Variants of a nanobody against a RusA family endonuclease

The target is a RusA family crossover junction endodeoxyribonuclease from Bacillales.

Target sequence: MHKLFIPIVPMGAVRTTQKQKFVDERAKRYFTYKQHIALLAKQHIKMPSANPILADITFYMPIPNSWSQKKKERYNGAIHKSKPDIDNLIKGLFDSLNKIAWKDDNQVYEVHSKKIYSFNPGIGVEIWESEEEY

Starting nanobody, numbered sequentially along the chain: QVQLVESGGGMVQPGGSLRLSCAASGFTFREYGMSWVRRAPGKGPEWVSYINSALGLKDYADSVKGRFTISRDNAKNTLYLQMNSLKPEDTALYYCARDSGGFHPGDYDIWGQGTQVTVSS

In silico complex, binder last:
Amino acid sequence: MHKLFIPIVPMGAVRTTQKQKFVDERAKRYFTYKQHIALLAKQHIKMPSANPILADITFYMPIPNSWSQKKKERYNGAIHKSKPDIDNLIKGLFDSLNKIAWKDDNQVYEVHSKKIYSFNPGIGVEIWESEEEY
Amino acid sequence: QVQLVESGGGMVQPGGSLRLSCAASGFTFREYGMSWVRRAPGKGPEWVSYINSALGLKDYADSVKGRFTISRDNAKNTLYLQMNSLKPEDTALYYCARDSGGFHPGDYDIWGQGTQVTVSS
């Protein structure tokens, strides 16, 4: 099992081409985002897994600075019900971990995920390997 | 106040069994991954086992695989360690620890005081 915390504001996937990476500012941010996650994951994961994968993911979303301290305290750990969409967040993470945590995204057979507010924005991910049976 | 209290330690002969308990209070137990960590005389802490919060998935140190079983009862806010086929090298002070959920480097933010397990002839 691998357990990671990636201290980065979670970002949804952006559909990109090679050219768009250099001219579209959102595409550039997404490319940089993936590179940052990949770099951190490589420090903890030596080789991609070939085994079936269960991913348990928590997206820790930033609490708006404009809220009162009382509201911030109340919402820390609370359900986040705004953009980005959780499916886009999962895709962004999977694009970043592909060929690092596993050889192919198709190895992931089960995903458990939630999106919550936190004073400590980031991505918590647990990667559980199942033994392949012949 | 957040608290973890271990119990169930004792003296046993090699090949014996013990069941450790860890009673949690002051926090929402079901939302946290939990570990057992042990400290043998004259040695540093050794991770023993982990159970995650969401799915109850379990992982073990190689030294205890097949002999120890971690479990939890979220209704009773209690963590367990069933220890079978005990060996002298399992002699240690056993702690339960709350996984910080990645908020802090070092991974565990709350610890119990420990329960002693002694395995000798």
């Amino acid at each position: 099992m691998h357990k990671l915390f990636i201290p980065i504001v979670p970002m949804g996937a952006v559909r990109t081409t090679q050219k768009q990476k250099f001219v579209d500012e959102r595409a550039k941010r997404y490319f940089t985002y993936k590179q940052h996650i990949a770099l951190l994951a490589k420090q903890h994961i030596k080789m991609p897994s070939a085994n079936p994968i269960l991913a348990d993911i928590t997206f820790y979303m930033p609490i708006p600075n404009s809220w009162s301290q009382k509201k911030k305290e109340r919402y820390n750990g609370a359900i986040h019900k705004s953009k980005p969409d959780i499916d886009n967040l999962i895709k962004g993470l999977f694009d970043s971990l592909n060929k690092i945590a596993w050889k192919d995204d198709n190895q992931v057979y089960e995903v458990h995920s939630k999106k919550i507010y936190s004073f400590n924005p980031g991505i918590g991910v647990e990667i559980w390997e199942s033994e392949e049976e012949y | 106040q957040v608290q973890l209290v271990e119990s169930g330690g004792g003296m046993v002969q090699p090949g014996g069994s013990l069941r450790l308990s860890c009673a949690a209070s002051g926090f929402t137990f079901r939302e946290y991954g939990m570990s057992w960590v042990r400290r043998a005389p004259g040695k540093g802490p050794e991770w023993v086992s982990y159970i995650n919060s969401a799915l109850g998935l379990k992982d073990y140190a190689d030294s205890v695989k097949g002999r120890f079983t971690i479990s939890r009862d979220n209704a009773k806010n209690t963590l367990y360690l069933q220890m079978n086929s005990l060996k002298p090298e399992d002699t240690a002070l056993y702690y339960c620890a709350r996984d910080s959920g990645g908020f802090h480097p070092g991974d565990y933010d709350i610890w119990g005081q420990g329960t002693q397990v002694t395995v000798s002839s």

All structures and binding effects here are computed estimates that experiments would have to confirm.

1. Problem: Does L57R+G102I improve the binder's fit to the target? Solution: No, predicted binding worsens sharply. In the starting design, L57 in CDR2 rests against target L54 and W128, while G102 in CDR3 only grazes target F5. The variant has no reliable bound structure. A charge may be unwelcome on the hydrophobic L54/W128 patch, but either change could be responsible.

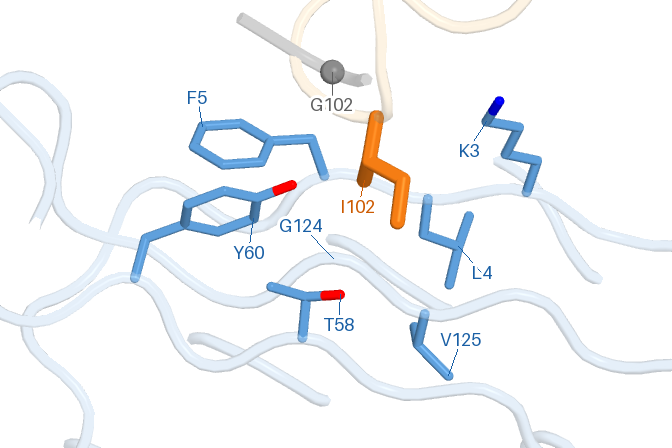
G102I near target F5 and Y60, with the old residue in gray, the new one in orange and target residues in blue. Throughout, dashed lines are the polar contacts of just the one model drawn; the description keeps to bonds found in a majority of the models.

2. Problem: Would G102F+F103G be preferred over the incumbent, still the starting design? Solution: Yes, it is predicted to bind better, and both changes are kept. The old F103 lies against target N120, whereas the new F102 reaches target F5, Y60 and N120, with G103 just brushing F5. Moving the ring one position plausibly gives it aromatic partners.

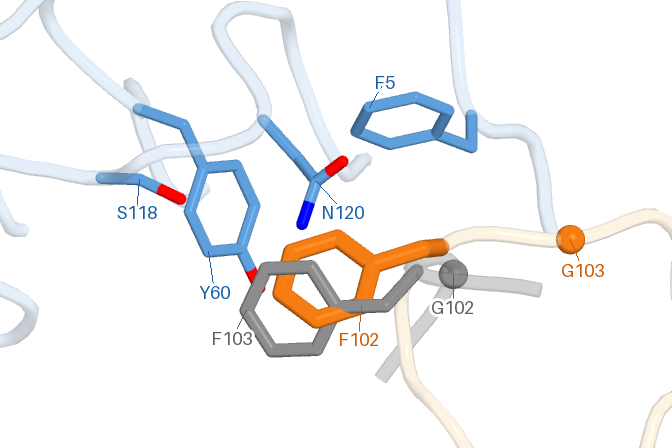
G102F+F103G beside target F5, Y60 and N120.

3. Problem: Does Y50N+F102L bind less well than the incumbent? Solution: Yes, far less well by prediction. Binder Y50 contacts target M1, E126 and W128 and hydrogen-bonds to E126, while F102 covers the F5/Y60 patch. The variant cannot be placed with confidence, perhaps because two smaller side chains cannot cover what the rings do.

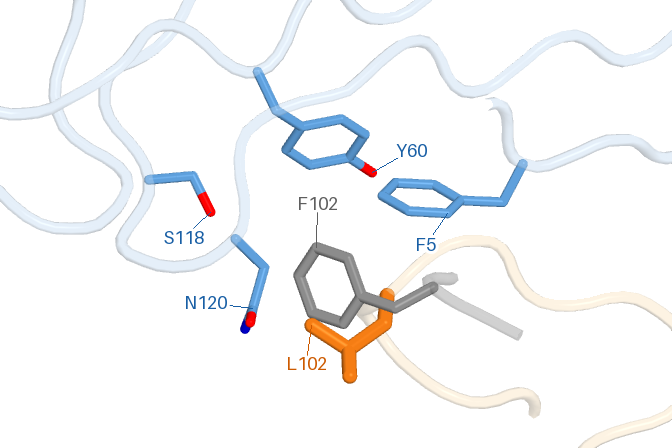
F102L beside target F5, Y60 and N120.

4. Problem: Does L57I make the binder hold the target better? Solution: No, computed binding is much worse. Leucine fits against target L54 and W128, but isoleucine yields no dependable binding mode. The two are similarly hydrophobic, which suggests that shape matters, including where the side chain branches.

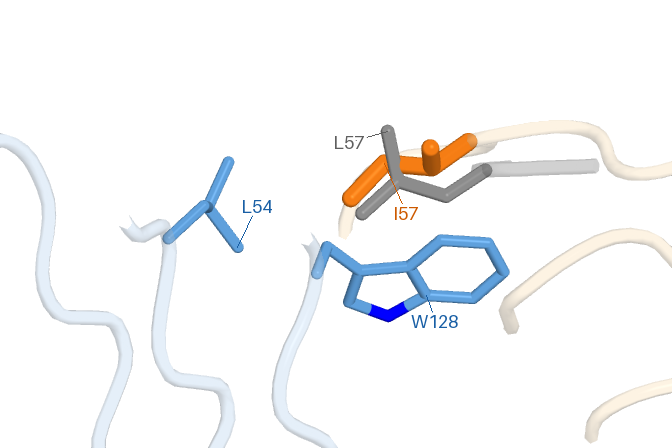
L57I with target L54 and W128.

5. Problem: If we introduce L55N, should the binder improve? Solution: No, expect a steep decline. Binder L55 sits against target L54 and H112, and with asparagine the bound arrangement becomes uncertain. A polar amide probably substitutes poorly for this nonpolar contact.

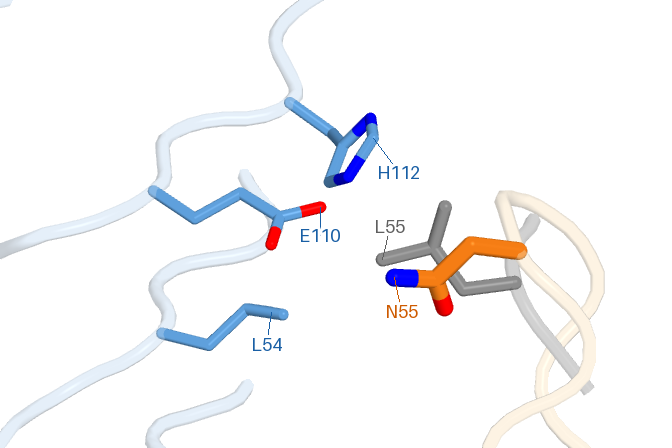
L55N with target L54, E110 and H112.

6. Problem: Does N52D+L55F improve complementarity at the interface? Solution: No, modelled binding worsens greatly, with no convincing complex. Binder N52 hydrogen-bonds to target D56 and E126, so aspartate would bring a negative charge to two acids. Phenylalanine may also crowd target L54 and H112, and this round cannot separate the effects.

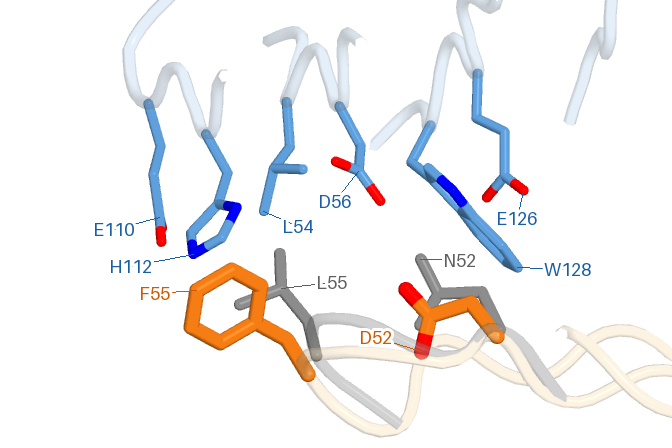
N52D+L55F laid onto the incumbent's pose, near target L54, D56, H112 and E126.

7. Problem: Would H104P be preferred over the incumbent? Solution: No, neither is predicted to bind better, so histidine stays. Binder H104 in CDR3 only skims target H44, and proline makes no lasting contact. In this design there seems to be little to lose.

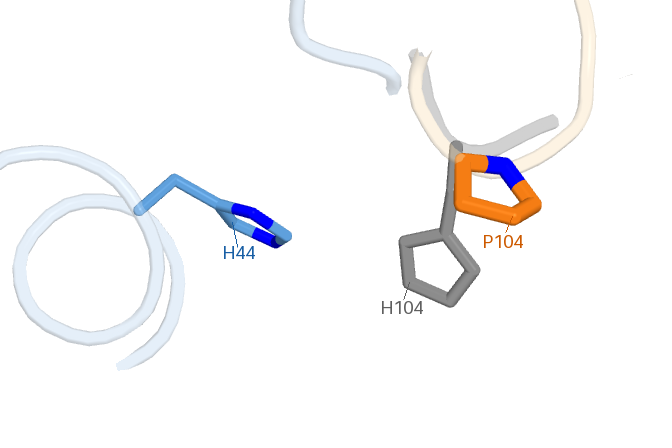
H104P near target H44.

8. Problem: Does K58Y bind less well than the incumbent? Solution: Yes, the predicted loss is large. Lysine and tyrosine at this CDR2 position both make only glancing contact with target W128. Binder N52 loses its own contact with W128, hinting at a shifted loop, but the contacts do not explain so large a drop.

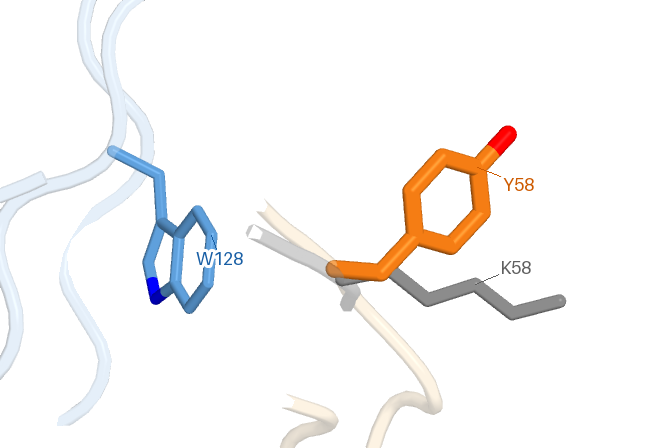
K58Y near target W128.

9. Problem: Does L57H strengthen binding? Solution: No, computed binding falls a long way. Leucine's contacts with target L54 and W128 give way to an uncertain complex. Although histidine could in principle stack on tryptophan, its flat, polar ring appears ill suited here.

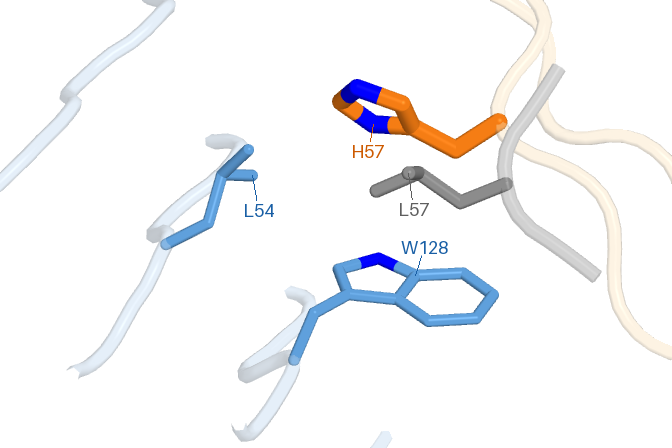
L57H with target L54 and W128.

10. Problem: If we introduce Y50F+F102Y, should we expect an improvement? Solution: No, expect a decline. Binder F50 still meets target M1 and W128 but loses E126, including the hydrogen bond. Binder Y102 keeps target F5 but loses Y60 and N120. Removing one hydroxyl and adding the other could each contribute.

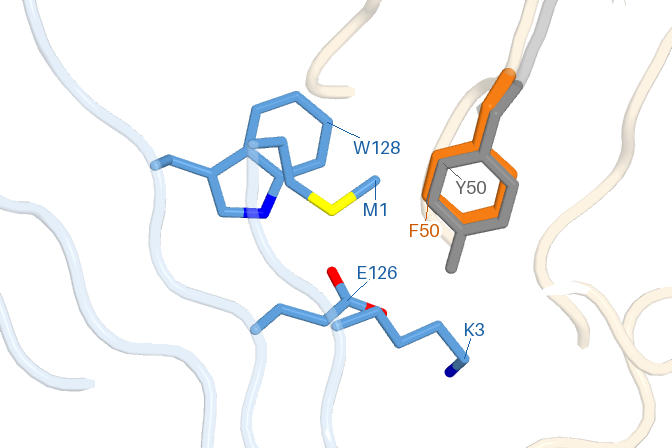
Y50F among target M1, E126 and W128.

11. Problem: Does N52K improve the fit to the target? Solution: No, predicted binding is far worse, and no trustworthy pose emerges. Lysine might seem a match for target D56 and E126, but it is probably too long for the space where asparagine bridges both acids and touches target W128.

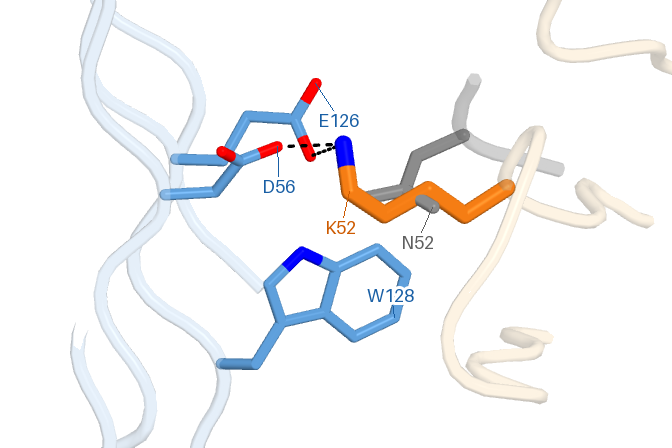
N52K among target D56, E126 and W128.

12. Problem: Would A54R+P105Q be preferred over the incumbent? Solution: Yes, it is predicted to bind far better, and both changes carry forward. In CDR2, A54 hardly reaches target D56 and H112. R54 forms a salt bridge with D56 and hydrogen-bonds to target T58 and the backbone of I57 and H112, despite lying against the target's positive K114. In CDR3, P105 simply leans on target K3, whereas Q105 contacts M1 and K3 and hydrogen-bonds to the backbone of each. Binder S100 and G103 gain backbone hydrogen bonds to K3, and H104 meets target L4, though N52 loses W128. Removing proline may let CDR3 settle along this target strand, but neither change can be credited alone.

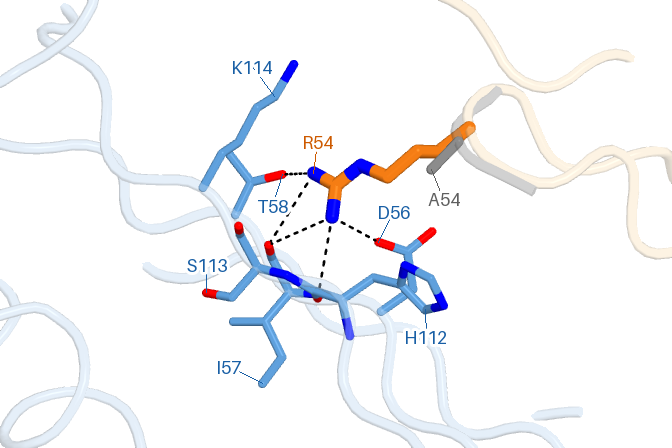
A54R with target D56, I57, T58, H112 and K114.

13. Problem: Does F102G bind less well than the new incumbent? Solution: Yes, modelled binding is weaker. Glycine merely grazes target F5, where phenylalanine engages F5, Y60 and N120. This single change supports a contribution from the ring itself.

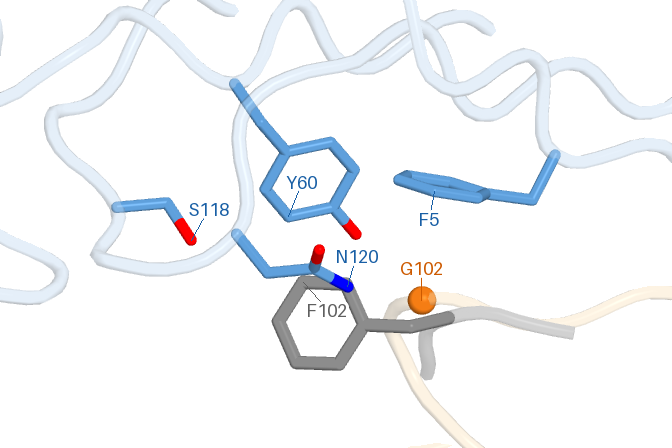
F102G beside target F5, Y60 and N120.

14. Problem: Does G103P make binding stronger? Solution: No, it is predicted to be much weaker. Proline gains contact with target N120, but positions 103 and 100 lose their backbone hydrogen bonds to target K3. Binder F102 trades N120 for target K3, L4 and G124, and R54 loses its bond to I57. Rigid and lacking a backbone NH, proline likely pulls the loop out of register.

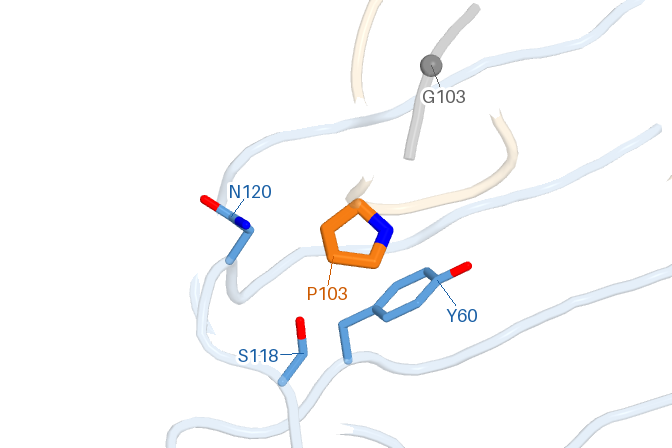
G103P near target Y60, S118 and N120, with the old binder laid onto the new pose.

15. Problem: If we introduce L57P+G101S, should the binder improve? Solution: No, expect a decline. Binder P57 keeps target W128 but loses L54, while S101, like glycine, only brushes target F5 and Y60. Binder R54 loses its packing against D56 and its bonds to I57 and T58. A new salt bridge from binder E31 to target K114 and a contact from L55 to D56 apparently fail to compensate.

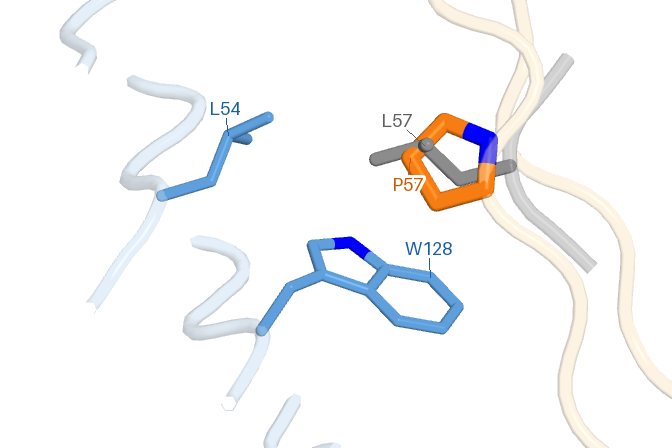
L57P with target L54 and W128.

16. Problem: Does G101P improve complementarity at the interface? Solution: Yes, predicted binding improves, and the change is kept. Both residues touch target F5 and Y60 only lightly, and binder Q105 loses its hydrogen bond to M1, so the contacts do not explain the gain. Proline may steady CDR3 in a useful shape.

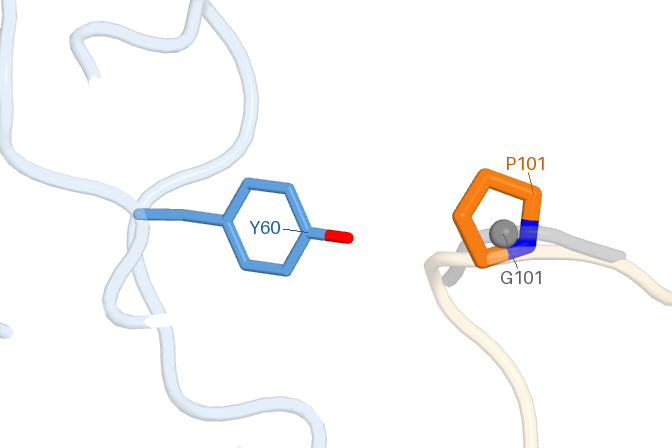
G101P near target Y60.

The best design of the series carries A54R+G101P+G102F+F103G+P105Q and is predicted to bind far better than the start.

Final sequence: QVQLVESGGGMVQPGGSLRLSCAASGFTFREYGMSWVRRAPGKGPEWVSYINSRLGLKDYADSVKGRFTISRDNAKNTLYLQMNSLKPEDTALYYCARDSPFGHQGDYDIWGQGTQVTVSS

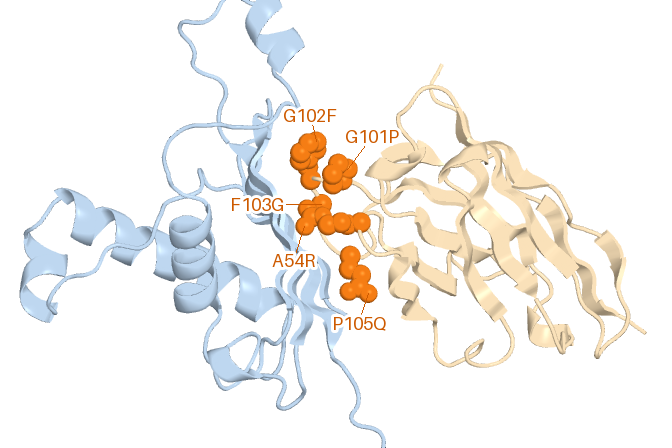
The final complex, with the target in pale blue, the binder in pale orange and side chains that differ from the start as orange spheres.

In CDR2, the predictions favor tyrosine at 50 for target M1, E126 and W128, a compact, neutral asparagine at 52 between D56 and E126, and leucines at 55 and 57 around target L54. Arginine at 54, reaching target D56, is favored together with glutamine at 105.

In CDR3, they favor phenylalanine at 102 against target F5 and Y60, proline at 101 and glycine at 103, in a loop that makes backbone hydrogen bonds to target K3. They disfavor charge at 52, replacing either leucine, tyrosine at 58, removing the ring at 102 and proline at 103.